Mutating a nanobody against a PqqD family protein

The target is a PqqD family protein from Pseudoclavibacter.

Target sequence: MSGRMSDADIYTLSPTCSFEQEGEGVVVFDAGGGTYWRGNATARRVLELTVHGCTRGDAVERLEREYGHSPGMRDDVRDLLAVLIRARIAKRNA

Starting nanobody, numbered sequentially along the chain: QVQLQESGGGLVQAGGSLRLSCTTSGFTLSSYTLSWFRQAPGEEREFVGAIYGSDGSTDYADSVKGRFTISRDNAKNTFYLQMNSLKTEDTAVYYCAALRSSGIAFRSDDFYDYWGQGTQVTVSS

A model of the two together, with the target as the first chain:
């Protein structure tokens, strides 16, 4: 069972991963496995924040500033970060 | 309980069209990325395309781009694969899948949370 996500946890991009903007979205490449995936504009912005490390709160605050308040934004960021951890695209540091 | 069920598969001549449906229950479509995969006999399951829950944008495998279109109807809890200009190479069992994140799609089948049972599409020459 994976650990419970906390607003204080810091998420950083895995060192084997790189990404490039594609239109408003993103393509992510994992050099370790040679695989890639795509994300939309929200996924791209969160990934950009993980380069230096961010909390879920940091990501939500940035997205609300750029795109305005959206009901469910915190849940969407939680779900995105959880998938990034599961896929080893990001690391969670307590 | 989350469930996905494909329908609309069948036999069609090359050059023809077919629309698959994936009826969902137990979740809100806008919170998920919804994808179609397919598997021909003896092959690994391969990505066909996806629709992102948060903004409705789509992504497609190169082999189907321009011929296949994914759409959704949130009120009916259903998403669709419209397949045009079908080729014999499109013959496969087609699966719908859902990933709990509205903003990303994997092209491998490793991380999807829920899967349908599959529907056969056969394209005859």
């Amino acid at each position: 069972m994976s650990g419970r996500m906390s607003d204080a946890d810091i998420y950083t991009l895995s060192p084997t991963c790189s990404f490039e903007q594609e239109g408003e979205g993103v393509v992510v490449f994992d050099a370790g496995g040679g695989t890639y995936w795509r994300g939309n504009a929200t996924a791209r912005r969160v990934l950009e924040l993980t380069v230096h490390g961010c909390t879920r709160g940091d990501a939500v605050e940035r997205l609300e500033r750029e795109y305005g308040h959206s009901p469910g934004m915190r849940d969407d960021v939680r779900d995105l970060l959880a998938v990034l951890i599961r896929a080893r695209i990001a690391k969670r540091n307590a | 309980q989350v469930q996905l069920q494909e329908s609309g598969g069948g036999l069609v001549q090359a050059g023809g069209s077919l629309r698959l449906s994936c009826t969902t229950s137990g979740f809100t479509l806008s919170s998920y990325t919804l994808s179609w995969f397919r598997q021909a006999p003896g092959e690994e399951r391969e990505f066909v395309g996806a629709i992102y829950g948060s903004d409705g944008s789509t992504d497609y495998a190169d082999s189907v781009k321009g011929r296949f279109t994914i759409s959704r109807d949130n009120a009916k809890n259903t998403f669709y694969l419209q397949m045009n200009s079908l080729k014999t190479e499109d013959t496969a069992v087609y699966y719908c899948a859902a990933l709990r994140s509205s903003g990303i799609a994997f092209r491998s089948d490793d991380f999807y949370d829920y899967w349908g049972q599959g529907t056969q599409v056969t394209v005859s020459s």

Every structure and outcome here reflects a computer model's view of the interface, and none is a laboratory measurement.

1. Problem: Is the binder's predicted binding improved by Y to N at position 52, in CDR2? Solution: It appears not; little changes, and the starting design remains the current lead. Y52 lies against target G39 and hydrogen-bonds to the R38 backbone, whereas asparagine only grazes target N40. Binder S54 also loses its bond to N40, but new contacts from binder S102, R107 and F111 may compensate.

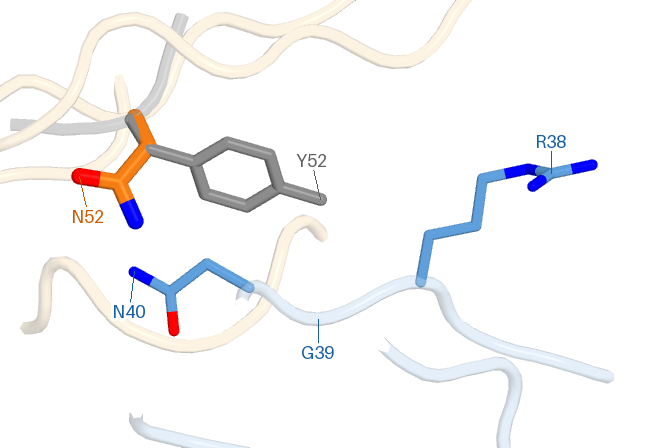
Y to N at position 52 beside target R38, G39 and N40, with the old side chain gray, the new one orange and target residues blue. These views use one predicted model apiece and draw its polar contacts as dashes; the text counts only contacts that most of the models share.

2. Problem: What is the net effect of S to R at position 101, in CDR3? Solution: A large predicted loss in binding, so serine stays. S101 sits just within reach of target D79, L80 and V83. Arginine may be too bulky there, but the variant cannot be placed reliably on the target, so its contacts are unknown.

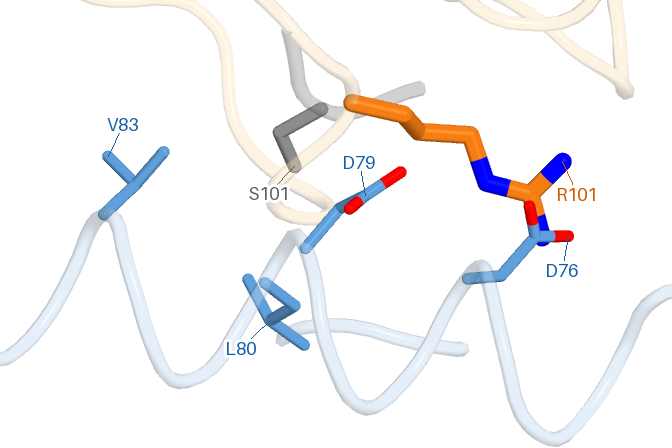
S to R at position 101, laid onto the earlier design's pose, with target D76, D79, L80 and V83.

3. Problem: Is a variant with Y to W at position 52 and A to L at position 105, in CDR3, at least as good as the current lead? Solution: Yes, it roughly matches it in predicted binding, though neither mutation is kept. Tryptophan trades the hydrogen bond to target R38 for close contact with that residue and still covers G39. Binder position 105 keeps its backbone bond to R38.

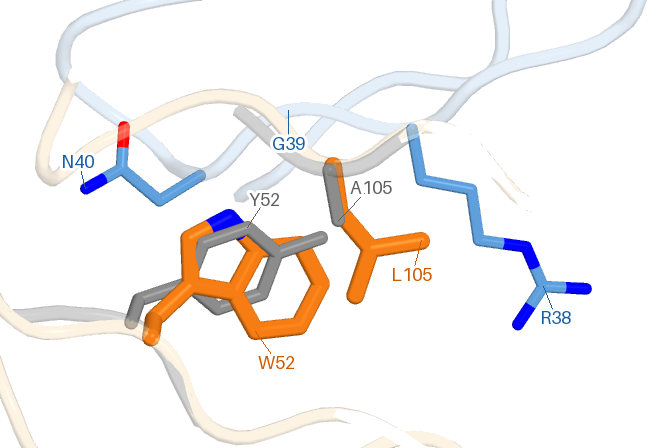
Y to W at position 52 and A to L at position 105, with target R38, G39 and N40.

4. Problem: Which way does predicted binding move with S to G at position 102, in CDR3? Solution: It stays about flat, and the current lead stands. Serine only brushes target N40 and D76, and glycine still brushes N40, so this side chain seems to contribute little.

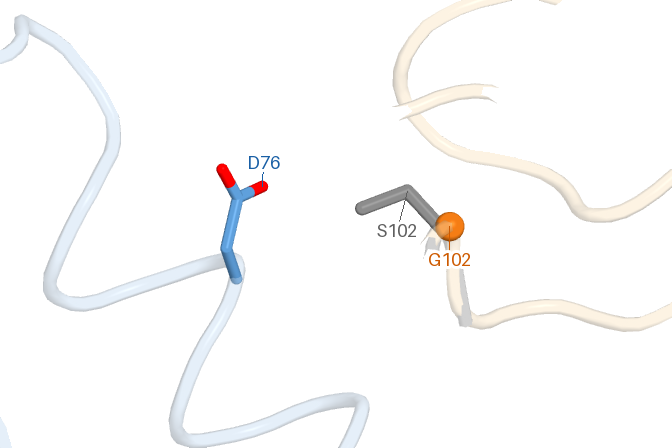
S to G at position 102, with target D76.

5. Problem: Would a variant with F to G at position 111, in CDR3, bind less well than the current lead? Solution: No, it is predicted to bind about as well, and F111 stays. Removing the ring gives up packing against target R86 and A87, while the backbone hydrogen bond with R86 survives. In this design the ring appears dispensable.

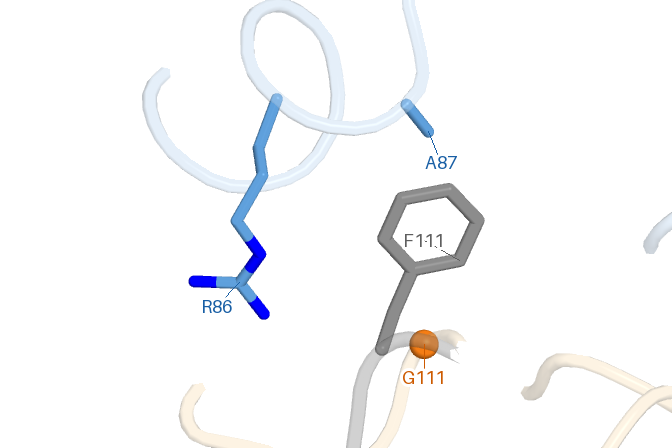
F to G at position 111, with target R86 and A87.

6. Problem: Is the binder improved by Y to W at position 52 with F to A at position 111? Solution: It appears not; predicted binding worsens, and both are dropped. Tryptophan spreads over target R38, G39 and N40 without tyrosine's hydrogen bond, and alanine retains only the backbone bond with target R86. Similar changes are tolerated in steps 3 and 5, so the contacts do not readily explain this loss.

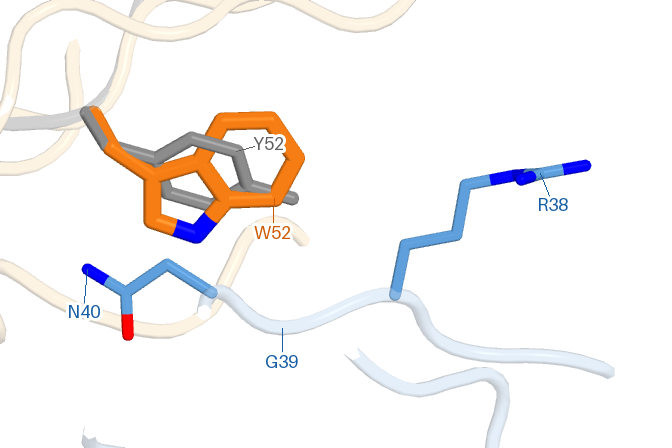
Y to W at position 52, with target R38, G39 and N40.

7. Problem: What is the net effect of R to K at position 100 with R to W at position 107, both in CDR3? Solution: A predicted gain in binding, and this variant becomes the current lead. Lysine keeps the salt bridge to target D79 without, in this model, arginine's close approach to the positive target R78. Tryptophan keeps contact with target Y36 and rests against R38, where binder R107 brings two positive charges together. Less repulsion is a plausible cause, though neither mutation is tested alone.

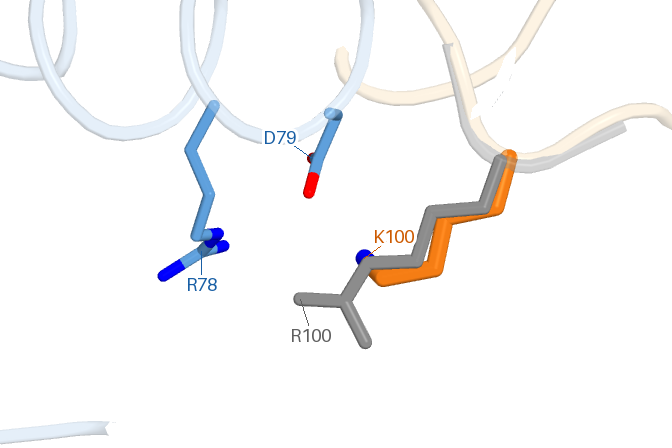
R to K at position 100, with target R78 and D79.

8. Problem: The current lead sets the bar; does A to I at position 105 clear it? Solution: Yes, it surpasses it in predicted binding and is carried forward. Both residues make the same backbone bond to target R38, but the pose shifts and binder F106 gains contact with target I89. Isoleucine's branched side chain favors an extended backbone, which may suit pairing with this target strand.

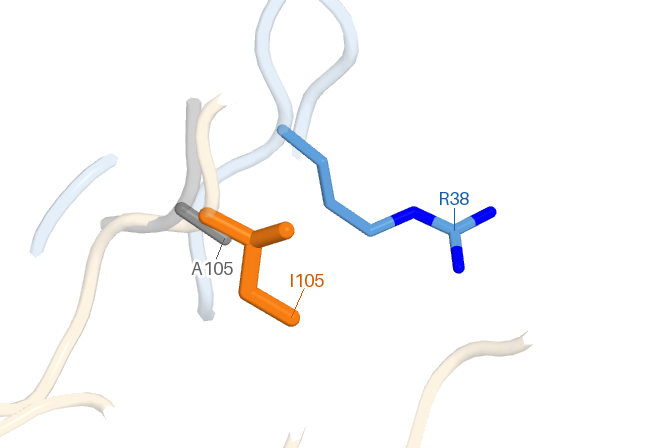
A to I at position 105, with target R38.

9. Problem: Which direction does predicted binding take with F to L at position 111? Solution: Downward, so F111 stays. Leucine preserves the backbone bond with target R86 and the contact with A87, and even adds packing against R86. Elsewhere, binder K100 loses its salt bridge to target D79, which may contribute to the decline.

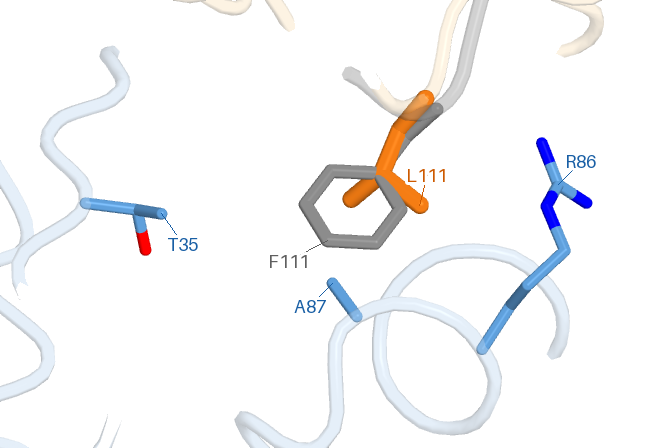
F to L at position 111, with target T35, R86 and A87.

10. Problem: Would Y to D at position 52 with F to Q at position 111 weaken binding? Solution: Yes, the predicted loss is large, and neither is kept. Aspartate replaces the ring's contact with target G39 and N40 by a hydrogen bond to N40, while glutamine keeps phenylalanine's contacts. The binder also loses the K100 salt bridge, the I104 contact with target V83 and the W107 contact with target R38. The damage is widespread and cannot be assigned to either mutation.

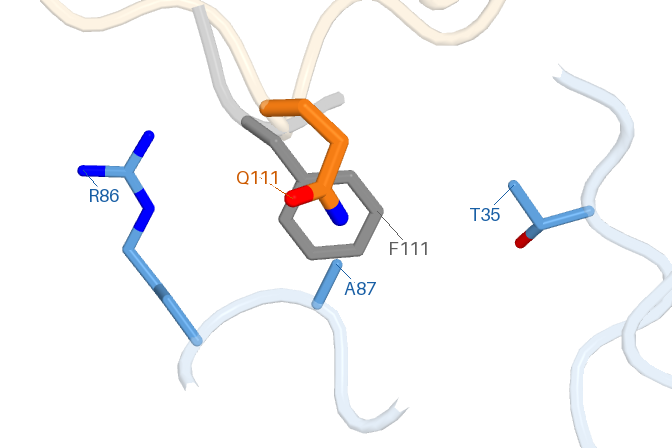
F to Q at position 111, with target T35, R86 and A87.

11. Problem: Is the binder improved by F to D at position 111? Solution: It appears not; predicted binding worsens, and the current lead stands. Aspartate keeps the backbone bond with target R86 but forms no salt bridge to it, and contact with A87 disappears. A new contact between binder S101 and target V83 apparently does not make up the difference.

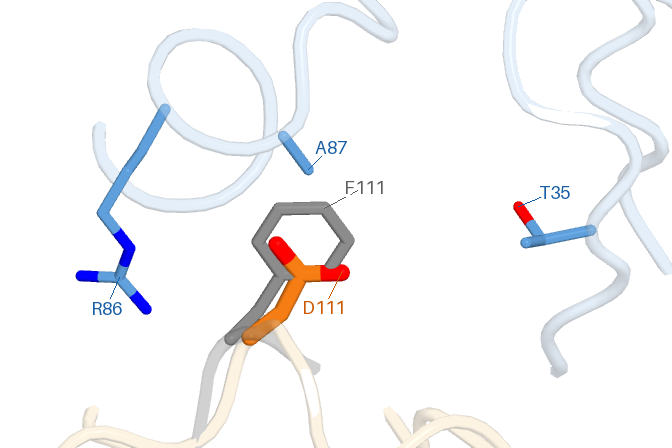
F to D at position 111, with target T35, R86 and A87.

12. Problem: What is the net effect of S to T at position 54, in CDR2, with F to H at position 111? Solution: Essentially none on predicted binding, so neither is adopted. Threonine, which also carries a hydroxyl, keeps the hydrogen bond to target N40. Histidine holds the same contacts with target R86 and A87 as phenylalanine, so one flat ring may stand in for another.

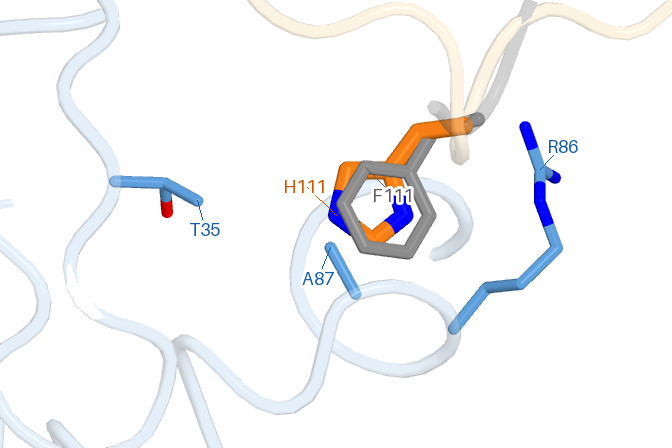
F to H at position 111, with target T35, R86 and A87.

13. Problem: Does a variant with W to I at position 107 at least equal the current lead? Solution: No, its predicted binding falls short, and W107 stays. Tryptophan spans target V27, Y36 and R38, while isoleucine reaches only Y36. It adds a backbone hydrogen bond there, but the broad ring surface seems to be worth more.

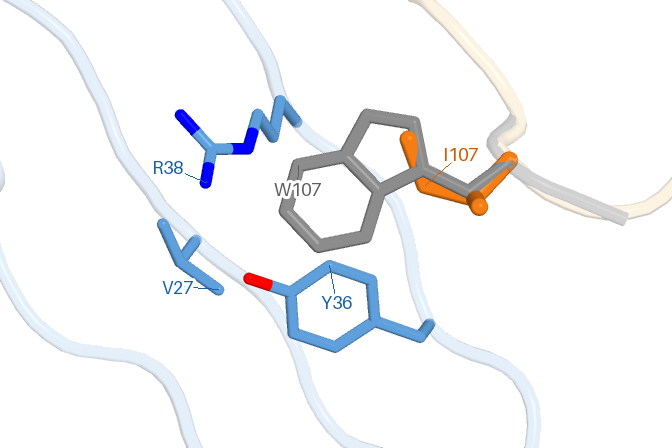
W to I at position 107, with target V27, Y36 and R38.

14. Problem: Which way does predicted binding move with G to L at position 103, in CDR3? Solution: Upward, and the variant becomes the current lead. Glycine offers only a backbone hydrogen bond to target N40. Leucine keeps that bond and settles among target N40, T42, D76 and L80, probably filling space that glycine leaves empty.

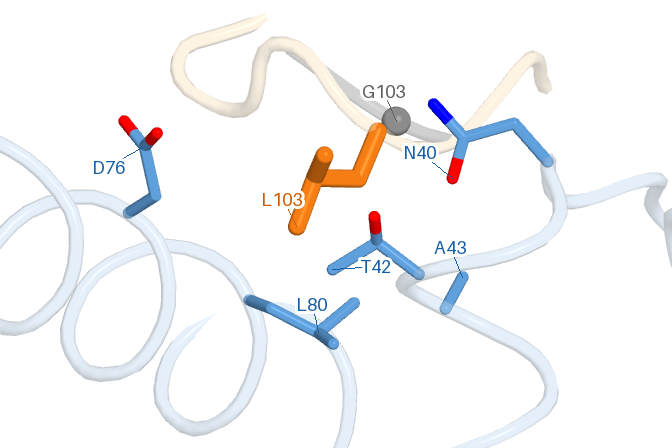
G to L at position 103, with target N40, T42, A43, D76 and L80.

15. Problem: Would a variant with I to M at position 104, in CDR3, bind less well than the current lead? Solution: Yes, its predicted binding is weaker, so I104 stays. Isoleucine nestles against target W37, L80 and V83, and methionine exchanges V83 for L84. Both are hydrophobic, which suggests that this pocket prefers a compact, branched shape to a long, flexible one.

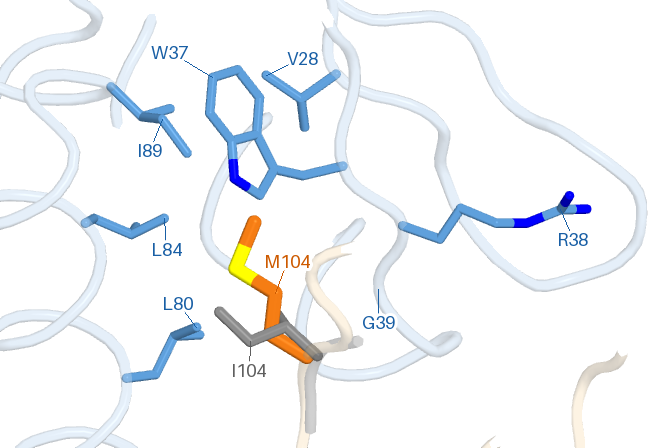
I to M at position 104, with target V28, W37, R38, G39, L80, L84 and I89.

16. Problem: Is the binder improved by I to F at position 104? Solution: It appears not; predicted binding worsens sharply, and the mutation is discarded. The ring keeps target W37 and L80, loses V83, and reaches V28, R38, G39, A43, L84 and I89. Touching more residues may here signal crowding in a pocket that isoleucine already fits.

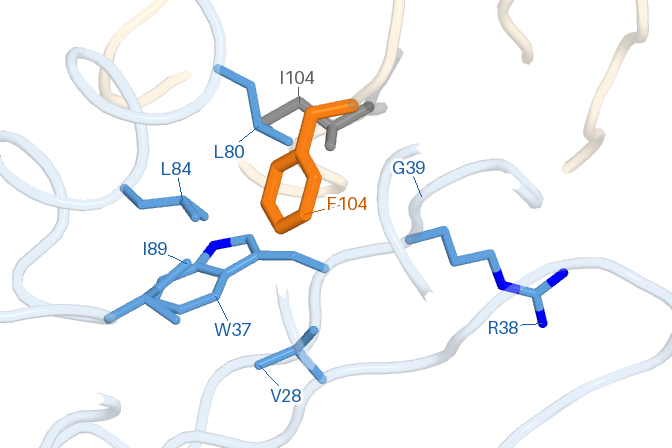
I to F at position 104, with target V28, W37, R38, G39, L80, L84 and I89.

17. Problem: What is the net effect of Y to R at position 52 with F to D at position 111? Solution: A large predicted loss in binding, so the current lead stands. Arginine stays against target G39, leaves N40 and bonds to the R38 backbone, while aspartate retains the contacts with target R86 and A87. Aspartate alone is harmful in step 11, on an earlier lead. A positive charge near target R38 may add to the cost, but that is not isolated.

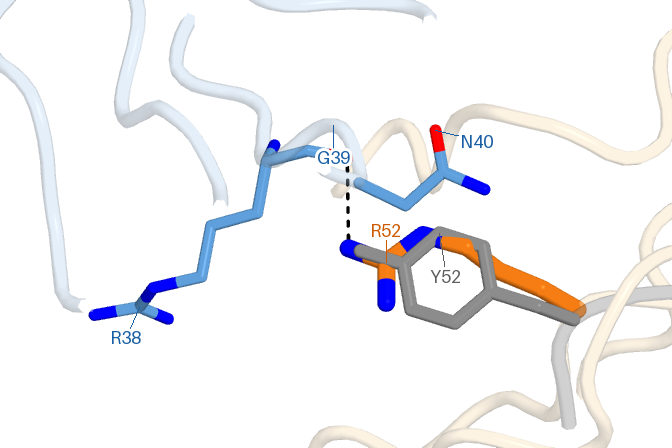
Y to R at position 52, with target R38, G39 and N40.

18. Problem: Does S to A at position 102 with F to V at position 111 meet the bar set by the current lead? Solution: No, predicted binding falls short, and both are dropped. Alanine still skims target N40 but loses a faint touch on D76, and valine keeps the contacts with target R86 and A87. These small differences leave the loss unexplained.

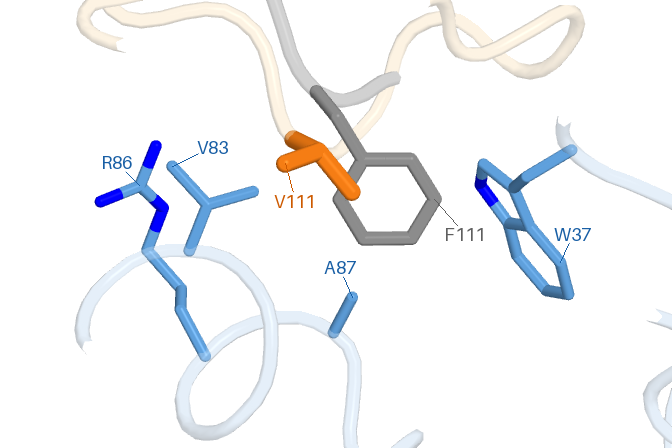
F to V at position 111, with target W37, V83, R86 and A87.

19. Problem: Which direction does predicted binding take with S to D at position 101? Solution: Steeply downward, so S101 stays. Where serine makes only glancing contact, aspartate presses against target L80 and V83 and hydrogen-bonds to the L80 backbone, while binder K100 loses its packing against target D79. Together with step 2, this suggests that a larger, charged side chain of either sign fits poorly against this helix.

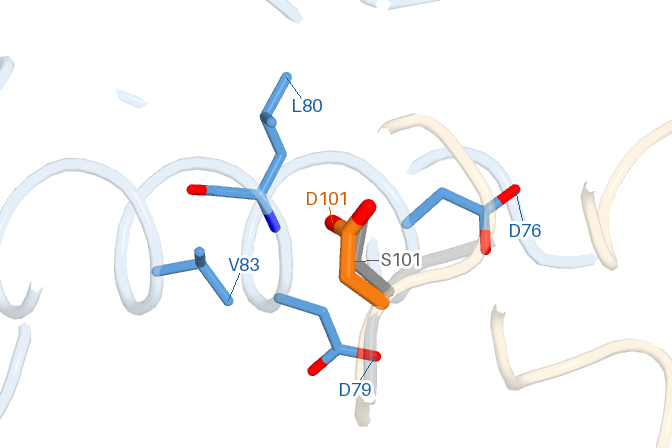
S to D at position 101, with target D76, D79, L80 and V83.

The best design is the lead from step 14, carrying R to K at position 100, G to L at position 103, A to I at position 105 and R to W at position 107. It is predicted to bind far better than the starting nanobody, and its interface is modelled with confidence.

Final sequence: QVQLQESGGGLVQAGGSLRLSCTTSGFTLSSYTLSWFRQAPGEEREFVGAIYGSDGSTDYADSVKGRFTISRDNAKNTFYLQMNSLKTEDTAVYYCAALKSSLIIFWSDDFYDYWGQGTQVTVSS

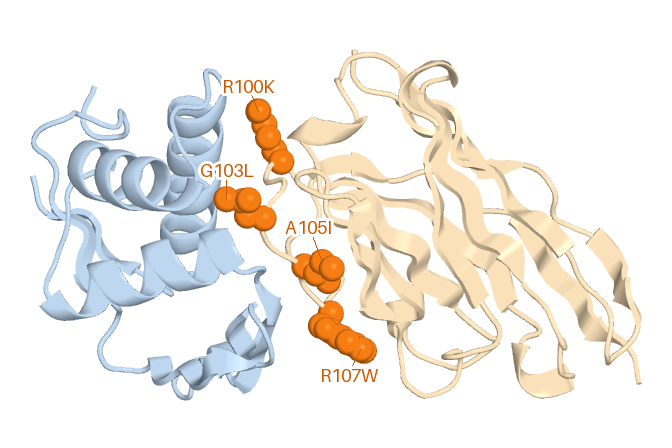
The whole final complex, with the target pale blue, the binder pale orange and the side chains that differ from the start as orange spheres.

The predictions favor a binder whose CDR3 pairs its backbone with target R38 and N40 and sets well-fitted hydrophobic side chains against the neighboring strand and helices. That means leucine at position 103 reaching target T42 and L80, isoleucine at 104 against target W37, L80 and V83, and isoleucine at 105. Binder F106, never mutated, covers target W37, V83 and A87. Tryptophan is favored over isoleucine at 107, although its earlier contacts are not evident in the final model.

Around this core, binder D59, K100 and D113 form salt bridges with target R38, D79 and R86 respectively, though K100 ends up near the positive target R78. In CDR2, binder Y52 covers target G39 and N40, and a small hydroxyl side chain suits position 54. At 111, a ring is the safest choice in the later designs, even though glycine is tolerated in the starting one.

The predictions disfavor replacing the small S101 with a charged residue, putting methionine or phenylalanine at 104, and putting leucine or aspartate at 111. Charged residues at 52 also warrant caution, although they appear only alongside mutations at 111.